The binder covers a surface made of neighbouring strands and a loop near the C-terminal end of its target, a carboxypeptidase regulatory-like domain-containing protein from Fodinibius. The binder is a nanobody, and residues are numbered sequentially along each chain, without an antibody scheme. All structures and effects described here come from computational predictions evaluated at the interface, and none is measured.

Target sequence: MKSLLNLSILLLFLSVGCSKSTDSTTKEILLSGQVLELNSDSSSDPIASANVTAGGETTTSSSDGDYLLYLEPGTYELKATKNGFEPYSKSITIPEDTDGHYRDIIMTRSEN

Starting nanobody: EVQLVESGGGLVQAGGSLRLSCVASGIDIDDDDMAWYRQPPGNERDWVATIFDDLTLYADSVKGRFTVSRDNAKNTLYLQMNSLEPEDTATYYCWDDDSIIWGQGTLVTVSS

The predicted pose of the binder on its target:
Amino acid sequence: MKSLLNLSILLLFLSVGCSKSTDSTTKEILLSGQVLELNSDSSSDPIASANVTAGGETTTSSSDGDYLLYLEPGTYELKATKNGFEPYSKSITIPEDTDGHYRDIIMTRSEN
Amino acid sequence: EVQLVESGGGLVQAGGSLRLSCVASGIDIDDDDMAWYRQPPGNERDWVATIFDDLTLYADSVKGRFTVSRDNAKNTLYLQMNSLEPEDTATYYCWDDDSIIWGQGTLVTVSS
């Protein structure tokens, strides 16, 4: 799942010669997942172009709802915003000594 | 004192099943994000599954074969592993988002 998506993202950046740039000598962990809306029938729909932040790092979700952040191990507030949706915020912890951490973000439409 | 204790590992033939348990003490796992990771011999810990808010997420390699669940009354996280393959051989770790700790792990060996 994530490896195929990660490879596709990497291939899209090959024309610029660098698909990832981290400035840290510390071990950053990949945080990835989807930004989703749950429907009443238990199905889910991706939310594109949502702003996702944690630990001062920011990204936006893709057309398939995918997001990626690189974070040092620690505890962060994972936030997501999108026009028409209630702001999302949840405390998350990024473990050390792993190949990554997967966590979806479930957003709820605003009334109005 | 916070502890996570994994159990249920062992030697099993390919195609078999195991159920892993992770008993937490010193914390209440209700509403916590929790995850299973596995560390194959000589490798880093790989993400296997996450549970949050009654939602579950699985790595592609285990989807359809593994099921994560939790019993809040017993303060226990479970991993039901079916249709085991030799590639599932690893030490399996429980992880809890709020405690920022690893359990000690339980070894699963799948023979052909």

At the start, the nanobody's CDR3 lies along the target's Ile92, Thr93 and Pro95. Its framework meets the target loop around Thr98 and Asp99, while CDR1 and CDR2 reach the stretch from Tyr102 to Ile106. Each variant is built on, and compared with, the best design so far, called the parent.

F52V is strongly disfavored by the calculation. In the parent, CDR2 residue Phe52 rests against the target's Arg103 and Asp104, whereas the variant finds no reliable placement. An aromatic ring offers a broad face to a long side chain such as arginine, and valine is probably too short to replace it.

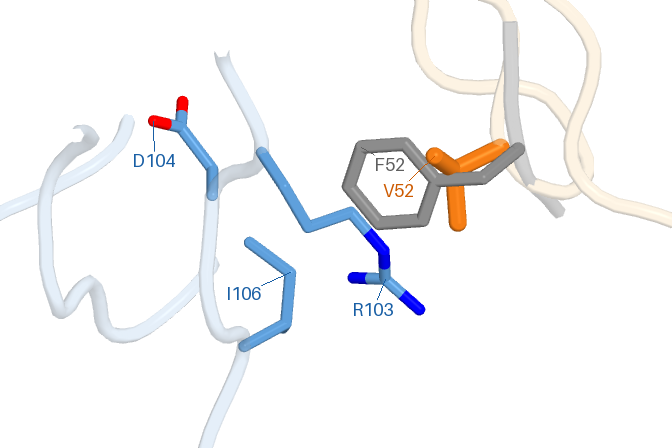
F52V laid onto the parent's pose, with the old side chain in gray, the new one in orange, and target Arg103, Asp104 and Ile106 in blue. These views use one predicted model apiece and draw its polar contacts as dashes; only those that persist from model to model count as bonds in the text.

D31V/I100H is far inferior by the score. The parent's Asp31, in CDR1, only grazes target Lys90, and its Ile100, in CDR3, makes no consistent contact. These marginal contacts do not explain why the model can no longer place the binder, and neither edit can be singled out.

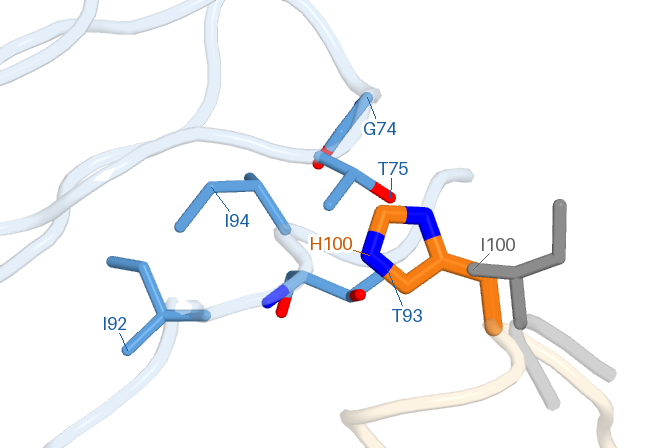
I100H overlaid on the parent's pose, near target Thr75, Ile92 and Thr93.

With L57M/D97R, predicted affinity is much lower and the binding mode is uncertain. Leu57 of CDR2 normally lies against target Tyr102, Arg103 and Asp104. The binder's Asp97, in CDR3, touches target Ile92 and hydrogen-bonds to both the backbone and side chain of Thr93. Arginine cannot accept hydrogen bonds as a carboxylate does, which may be the problem, although the more flexible methionine could contribute.

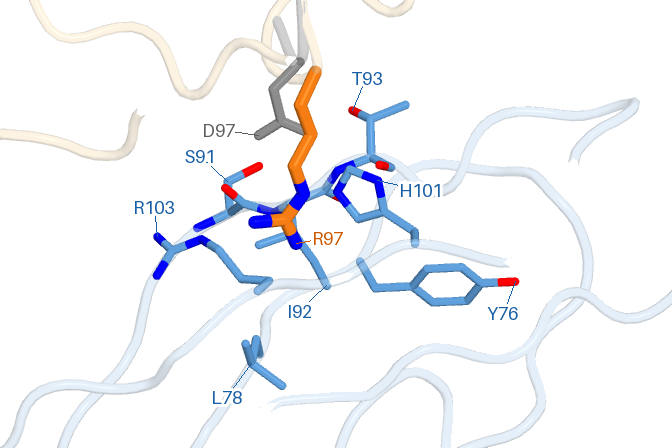
D97R overlaid on the parent's pose, with target Ile92, Thr93, His101 and Arg103.

D33A is predicted to be very harmful. Asp33 of CDR1 forms a salt bridge with target Arg103, which alanine cannot make. The variant has no dependable docked position, suggesting that this charge pair helps anchor the complex.

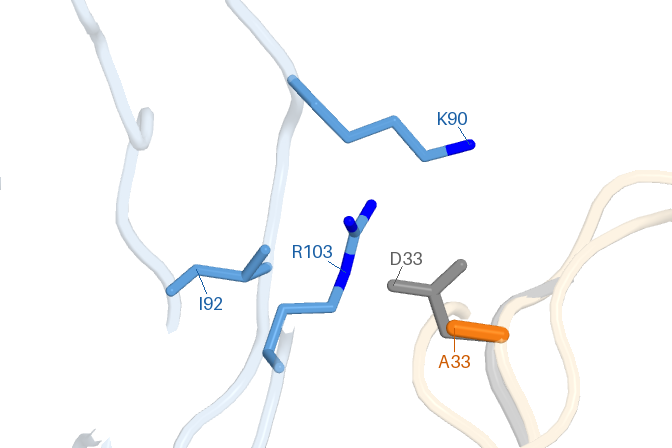
D33A overlaid on the parent's pose, facing target Lys90, Ile92 and Arg103.

W95N/D97I is much less likely to bind, by the model, which settles on no clear arrangement. In the parent, CDR3 residue Trp95 covers target Thr93, Pro95 and His101, beside the hydrogen bonds from the binder's Asp97. The edits remove a large ring and a polar side chain together, and either loss could be responsible.

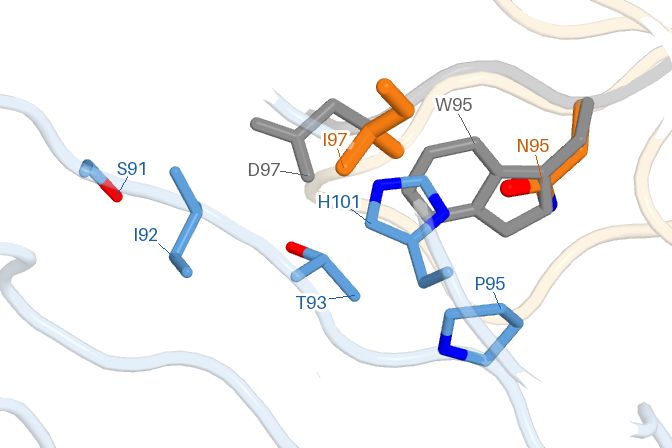
W95N/D97I overlaid on the parent's pose, beside target Thr93, Pro95 and His101.

D97E is superior by the score. The binder's aspartate contacted target Ile92 and Thr93. Glutamate gives up Ile92 and some of the hydrogen bonding to Thr93, but still touches Thr93, bonds to its backbone, and now also contacts and hydrogen-bonds to target His101. The extra methylene plausibly lets the same charge span both strands.

Elsewhere, the binder's Arg45 gains a backbone-to-backbone hydrogen bond with the target's Asp97. The binder loses hydrogen bonds from Tyr37 to target His101 and from Thr50 to the backbone of target Tyr102, along with the contact from Leu55 to target Leu38. The gain therefore comes with a wider adjustment of the interface. D97E is carried forward as the new parent.

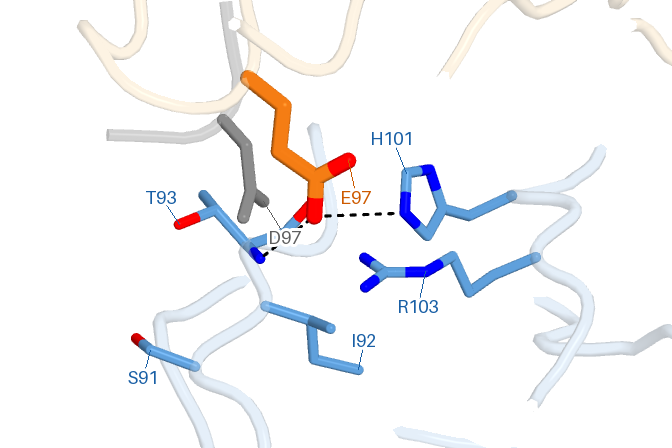
D97E with target Ser91, Ile92, Thr93, His101 and Arg103.

For L55V/E97D, predicted affinity is far lower, with no well-defined complex. The edits shorten CDR2 residue Leu55, which touches target Ile106, and undo the glutamate that links target Thr93 and His101. The starting design docks with aspartate at this position, so the reversion alone seems an incomplete explanation, and the smaller valine probably adds to the damage.

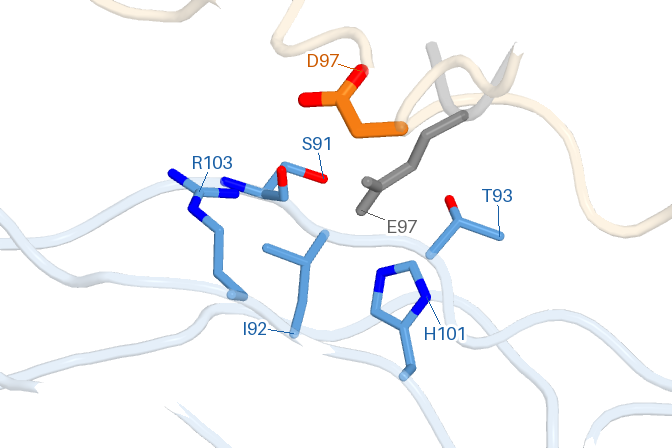
E97D among target Ile92, Thr93, His101 and Arg103.

The calculation heavily disfavors D33Q/L55N and gives no trustworthy orientation. Glutamine at binder position 33 is polar but lacks the charge that pairs with target Arg103. Asparagine at position 55 puts an amide where leucine met the nonpolar target Ile106. Both are plausible costs, and this variant does not separate them.

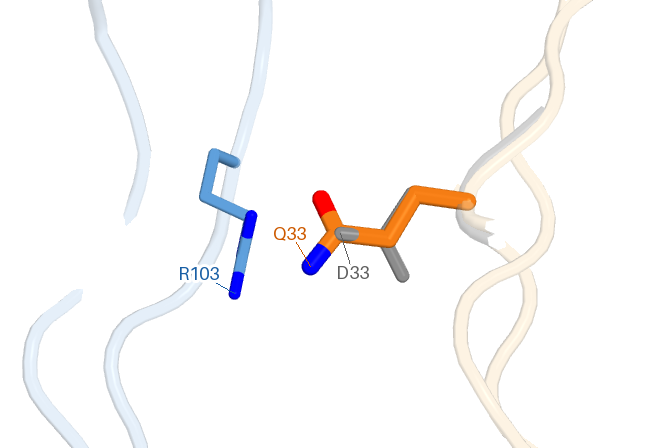
D33Q overlaid on the parent's pose, opposite target Arg103.

D33F makes the binder far less likely to bind, by the model. A phenyl ring can in principle stack on arginine, but no convincing complex emerges when it replaces the salt bridge to target Arg103. This position seems to need the carboxylate more than added surface.

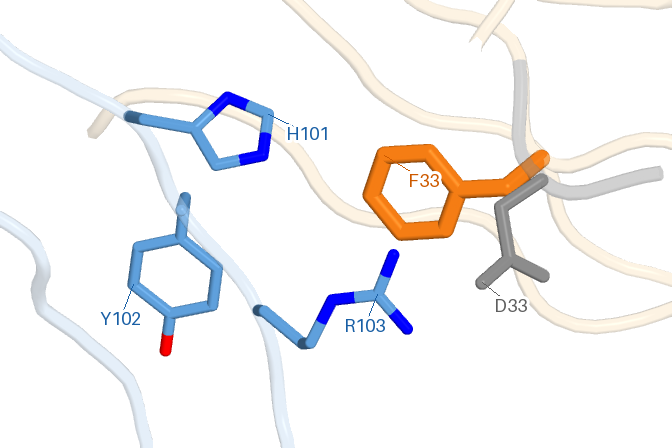
D33F near target His101, Tyr102 and Arg103.

I100E is inferior by the score, and by a wide margin. In the current parent, the binder's Ile100 leans on target Thr93, and with glutamate the docking becomes uncertain. A charge here may be costly to shield from water, or may repel the acidic residues already in CDR3.

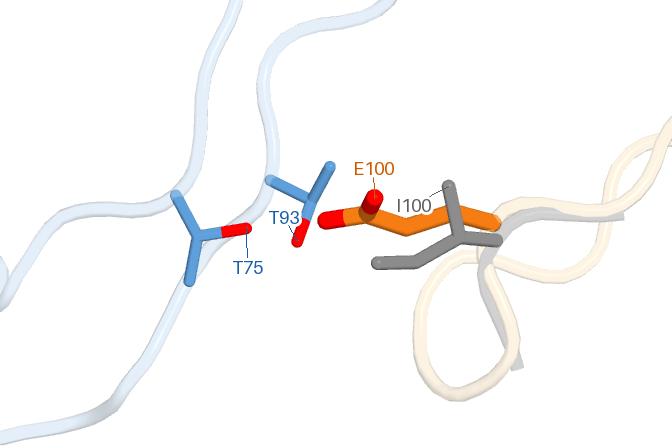
I100E overlaid on the parent's pose, next to target Thr75 and Thr93.

Predicted affinity falls sharply with D33L, and the model cannot seat the binder reliably. Leucine branches much as aspartate does, but offers no charge to target Arg103. A roughly similar shape appears insufficient to replace the salt bridge.

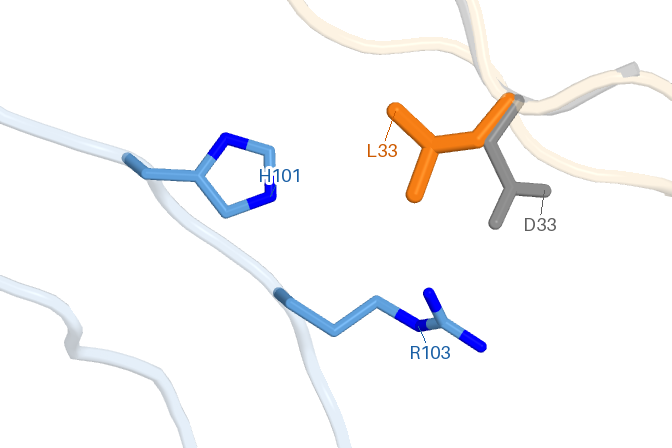
D33L overlaid on the parent's pose, near target His101 and Arg103.

W95I is predicted to do severe harm. The parent's Trp95 lies over target Thr93 and Pro95, and the variant has no secure placement. Isoleucine keeps the nonpolar character, so the loss probably reflects the size and flatness of the indole, a common partner for proline rings.

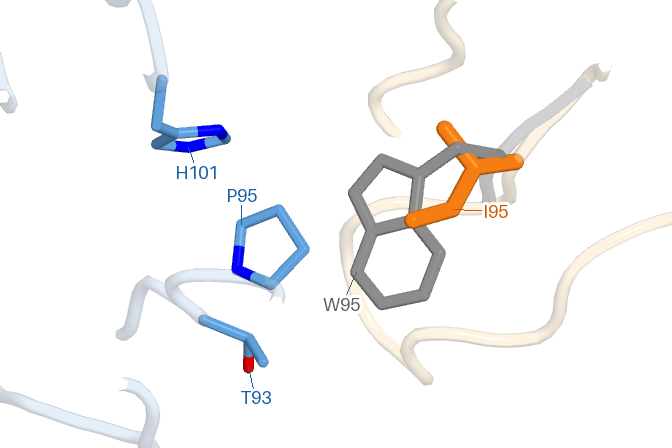
W95I overlaid on the parent's pose, with target Thr93, Pro95 and His101.

By the model, L55R/I100W is much less likely to bind, and its position on the target is unresolved. Arginine brings a charge to the binder site that touches target Ile106, while tryptophan adds bulk where isoleucine meets target Thr93. A polarity mismatch at the first site or crowding at the second could account for the result.

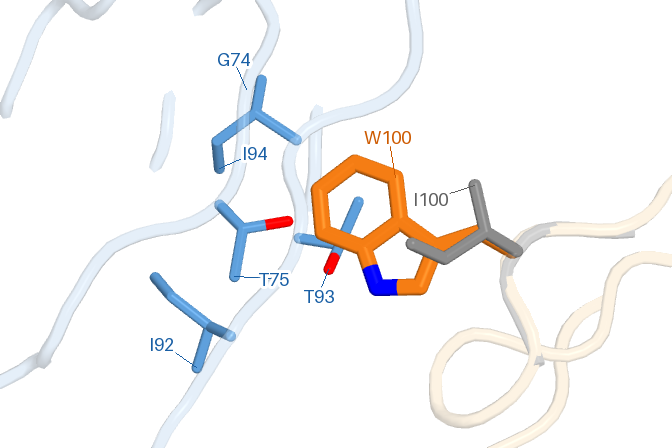
I100W overlaid on the parent's pose, beside target Thr75, Thr93 and Ile94.

E97N is markedly disfavored by the calculation, leaving no credible binding mode. The binder's Glu97 hydrogen-bonds to target His101 and the backbone of Thr93. Asparagine can form hydrogen bonds too, but it is shorter and neutral. Since the equally short aspartate supports a complex in the starting design, the missing charge is a likely part of the cost.

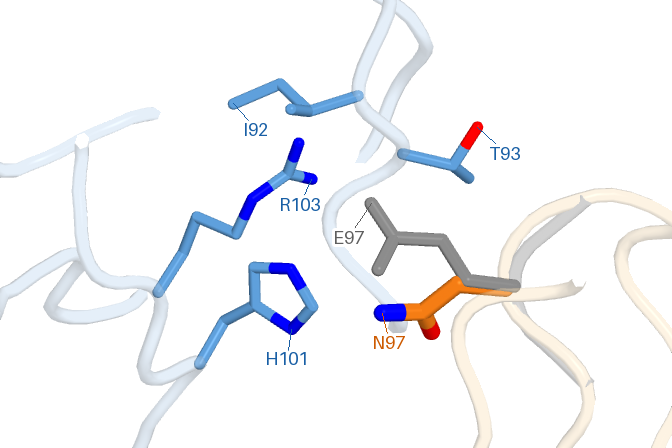
E97N overlaid on the parent's pose, with target Ile92, Thr93, His101 and Arg103.

D33E gives a much lower predicted affinity. Although the negative charge stays, the salt bridge to target Arg103 gives way to an ill-defined complex. The lengthening that helps at binder position 97 does not transfer here, suggesting that position 33 needs its carboxylate at a particular distance from the backbone.

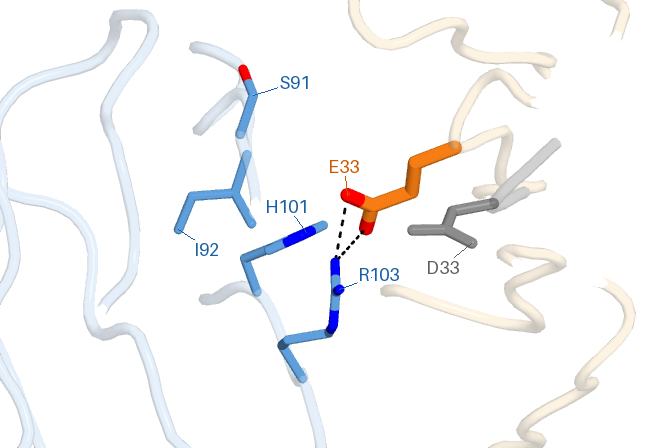
D33E near target Ile92, His101 and Arg103.

By the score, W95V/I100W is greatly inferior, and the model finds no firm fit. Both binder positions touch target Thr93 in the parent, and Trp95 also covers target Pro95. A tryptophan at position 100 does not compensate for the one removed. The valine could be enough to explain this, given W95I, though the second edit may also hurt.

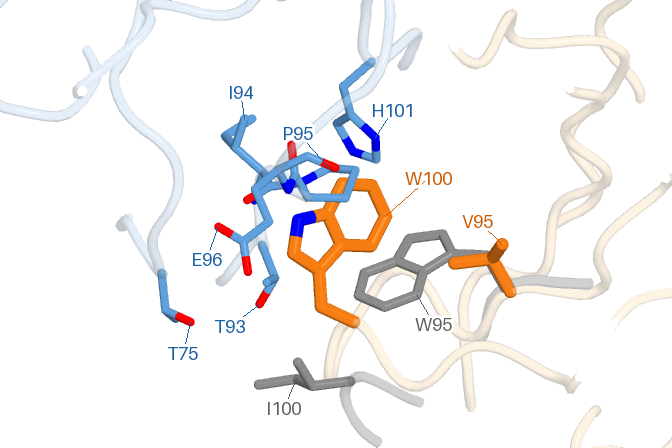
W95V/I100W overlaid on the parent's pose, around target Thr93, Pro95 and His101.

F52W/L55Y is predicted to be helpful. The binder's Trp52 keeps the contacts that phenylalanine made with target Arg103 and Asp104, now with a larger ring. Tyr55 retains target Ile106 and also reaches Leu38, a contact that leucine lost with D97E. Broader aromatic coverage by CDR2 is a reasonable explanation, but neither edit can be credited alone. Both join D97E in the new parent.

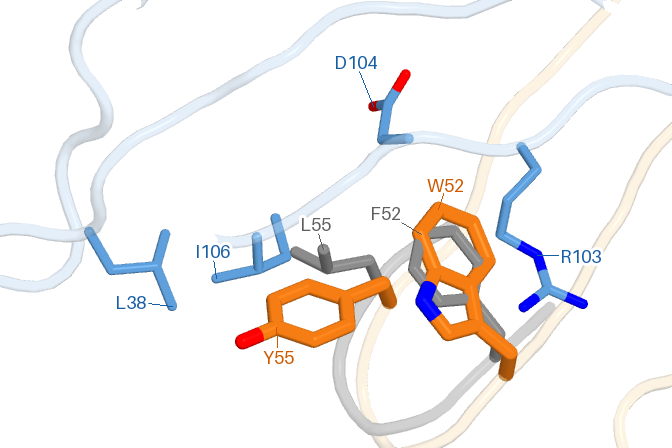
F52W/L55Y against target Leu38, Arg103, Asp104 and Ile106.

D33W is strongly disfavored by the calculation. In this parent, the binder's Asp33 forms salt bridges with target Lys90 as well as Arg103. Tryptophan cannot balance either charge and may be too bulky for the space, which fits the absence of a reliable complex.

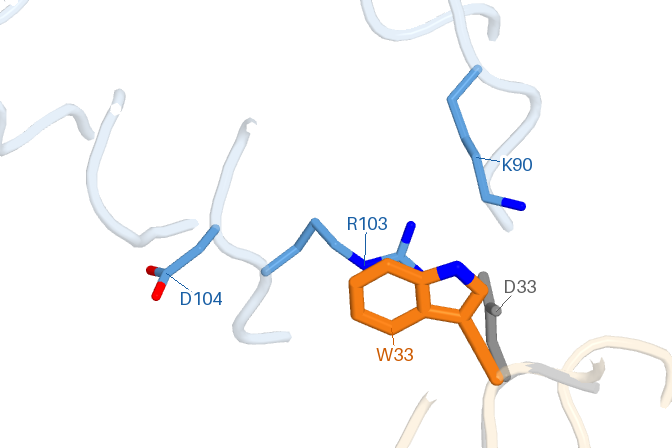
D33W overlaid on the parent's pose, with target Lys90, Arg103 and Asp104.

D33E/E97R leaves the binder far less likely to bind, by the model, and without a clear orientation. The parent's Glu97 now pairs with target Arg103 in addition to bonding with Thr93 and His101, so arginine would bring like charges together. Glutamate at binder position 33 may also misplace the charge that meets target Lys90 and Arg103. It was already harmful alone in the previous parent, so the arginine's share is unknown.

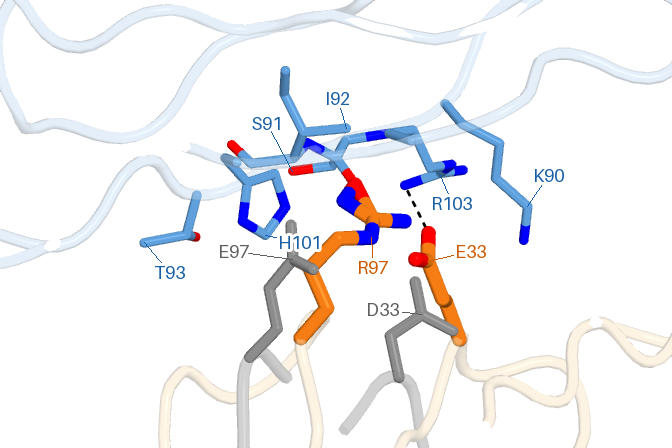
D33E/E97R with target Lys90, Thr93, His101 and Arg103.

The best design overall is F52W/L55Y/D97E. It is far superior to the start by the score, although confidence in its predicted interface is only moderate.

Final nanobody: EVQLVESGGGLVQAGGSLRLSCVASGIDIDDDDMAWYRQPPGNERDWVATIWDDYTLYADSVKGRFTVSRDNAKNTLYLQMNSLEPEDTATYYCWDEDSIIWGQGTLVTVSS

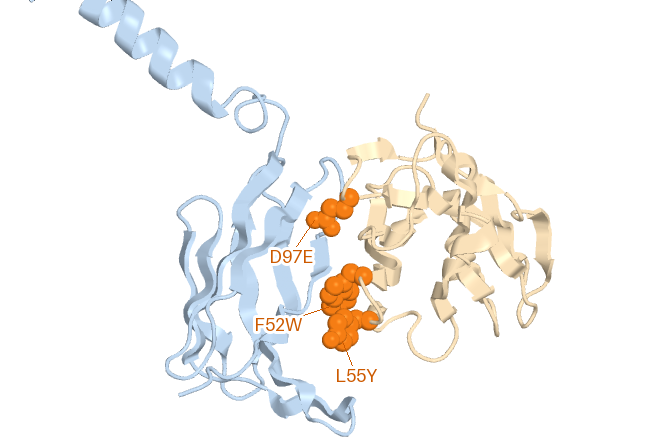
The whole final complex, with the target in pale blue, the binder in pale orange, and the side chains changed by F52W/L55Y/D97E as orange spheres.

The binder's framework, unedited throughout, holds the target loop in this model. Tyr37 and Arg45 of the binder touch target Thr98, Trp102 touches target Pro95 and Thr98, and Arg45 and Trp47 make backbone hydrogen bonds to target Asp99. The binder's Glu44 pairs with target Lys27, while its Asp46 sits close to the like charge of target Asp99, with an untested effect.

For this target, the predictions favor acidic side chains of the appropriate length facing Lys90, His101 and Arg103. That means aspartate at binder position 33, where every replacement tried does much worse, and glutamate at 97, where it spans target Thr93 and His101. They also favor aromatic surface around those charges: the binder's Trp95 over target Thr93 and Pro95, and Trp52 together with Tyr55 over target Arg103, Asp104, Leu38 and Ile106. Isoleucine is best kept at binder position 100, as is leucine at 57 on weaker evidence. The predictions argue against shrinking the rings at 52 or 95, neutralizing either acid, lengthening the one at 33, or placing a negative charge at 100. Small or strongly polar residues at 55 and arginine at 97 also look unpromising, though they appear only alongside other edits.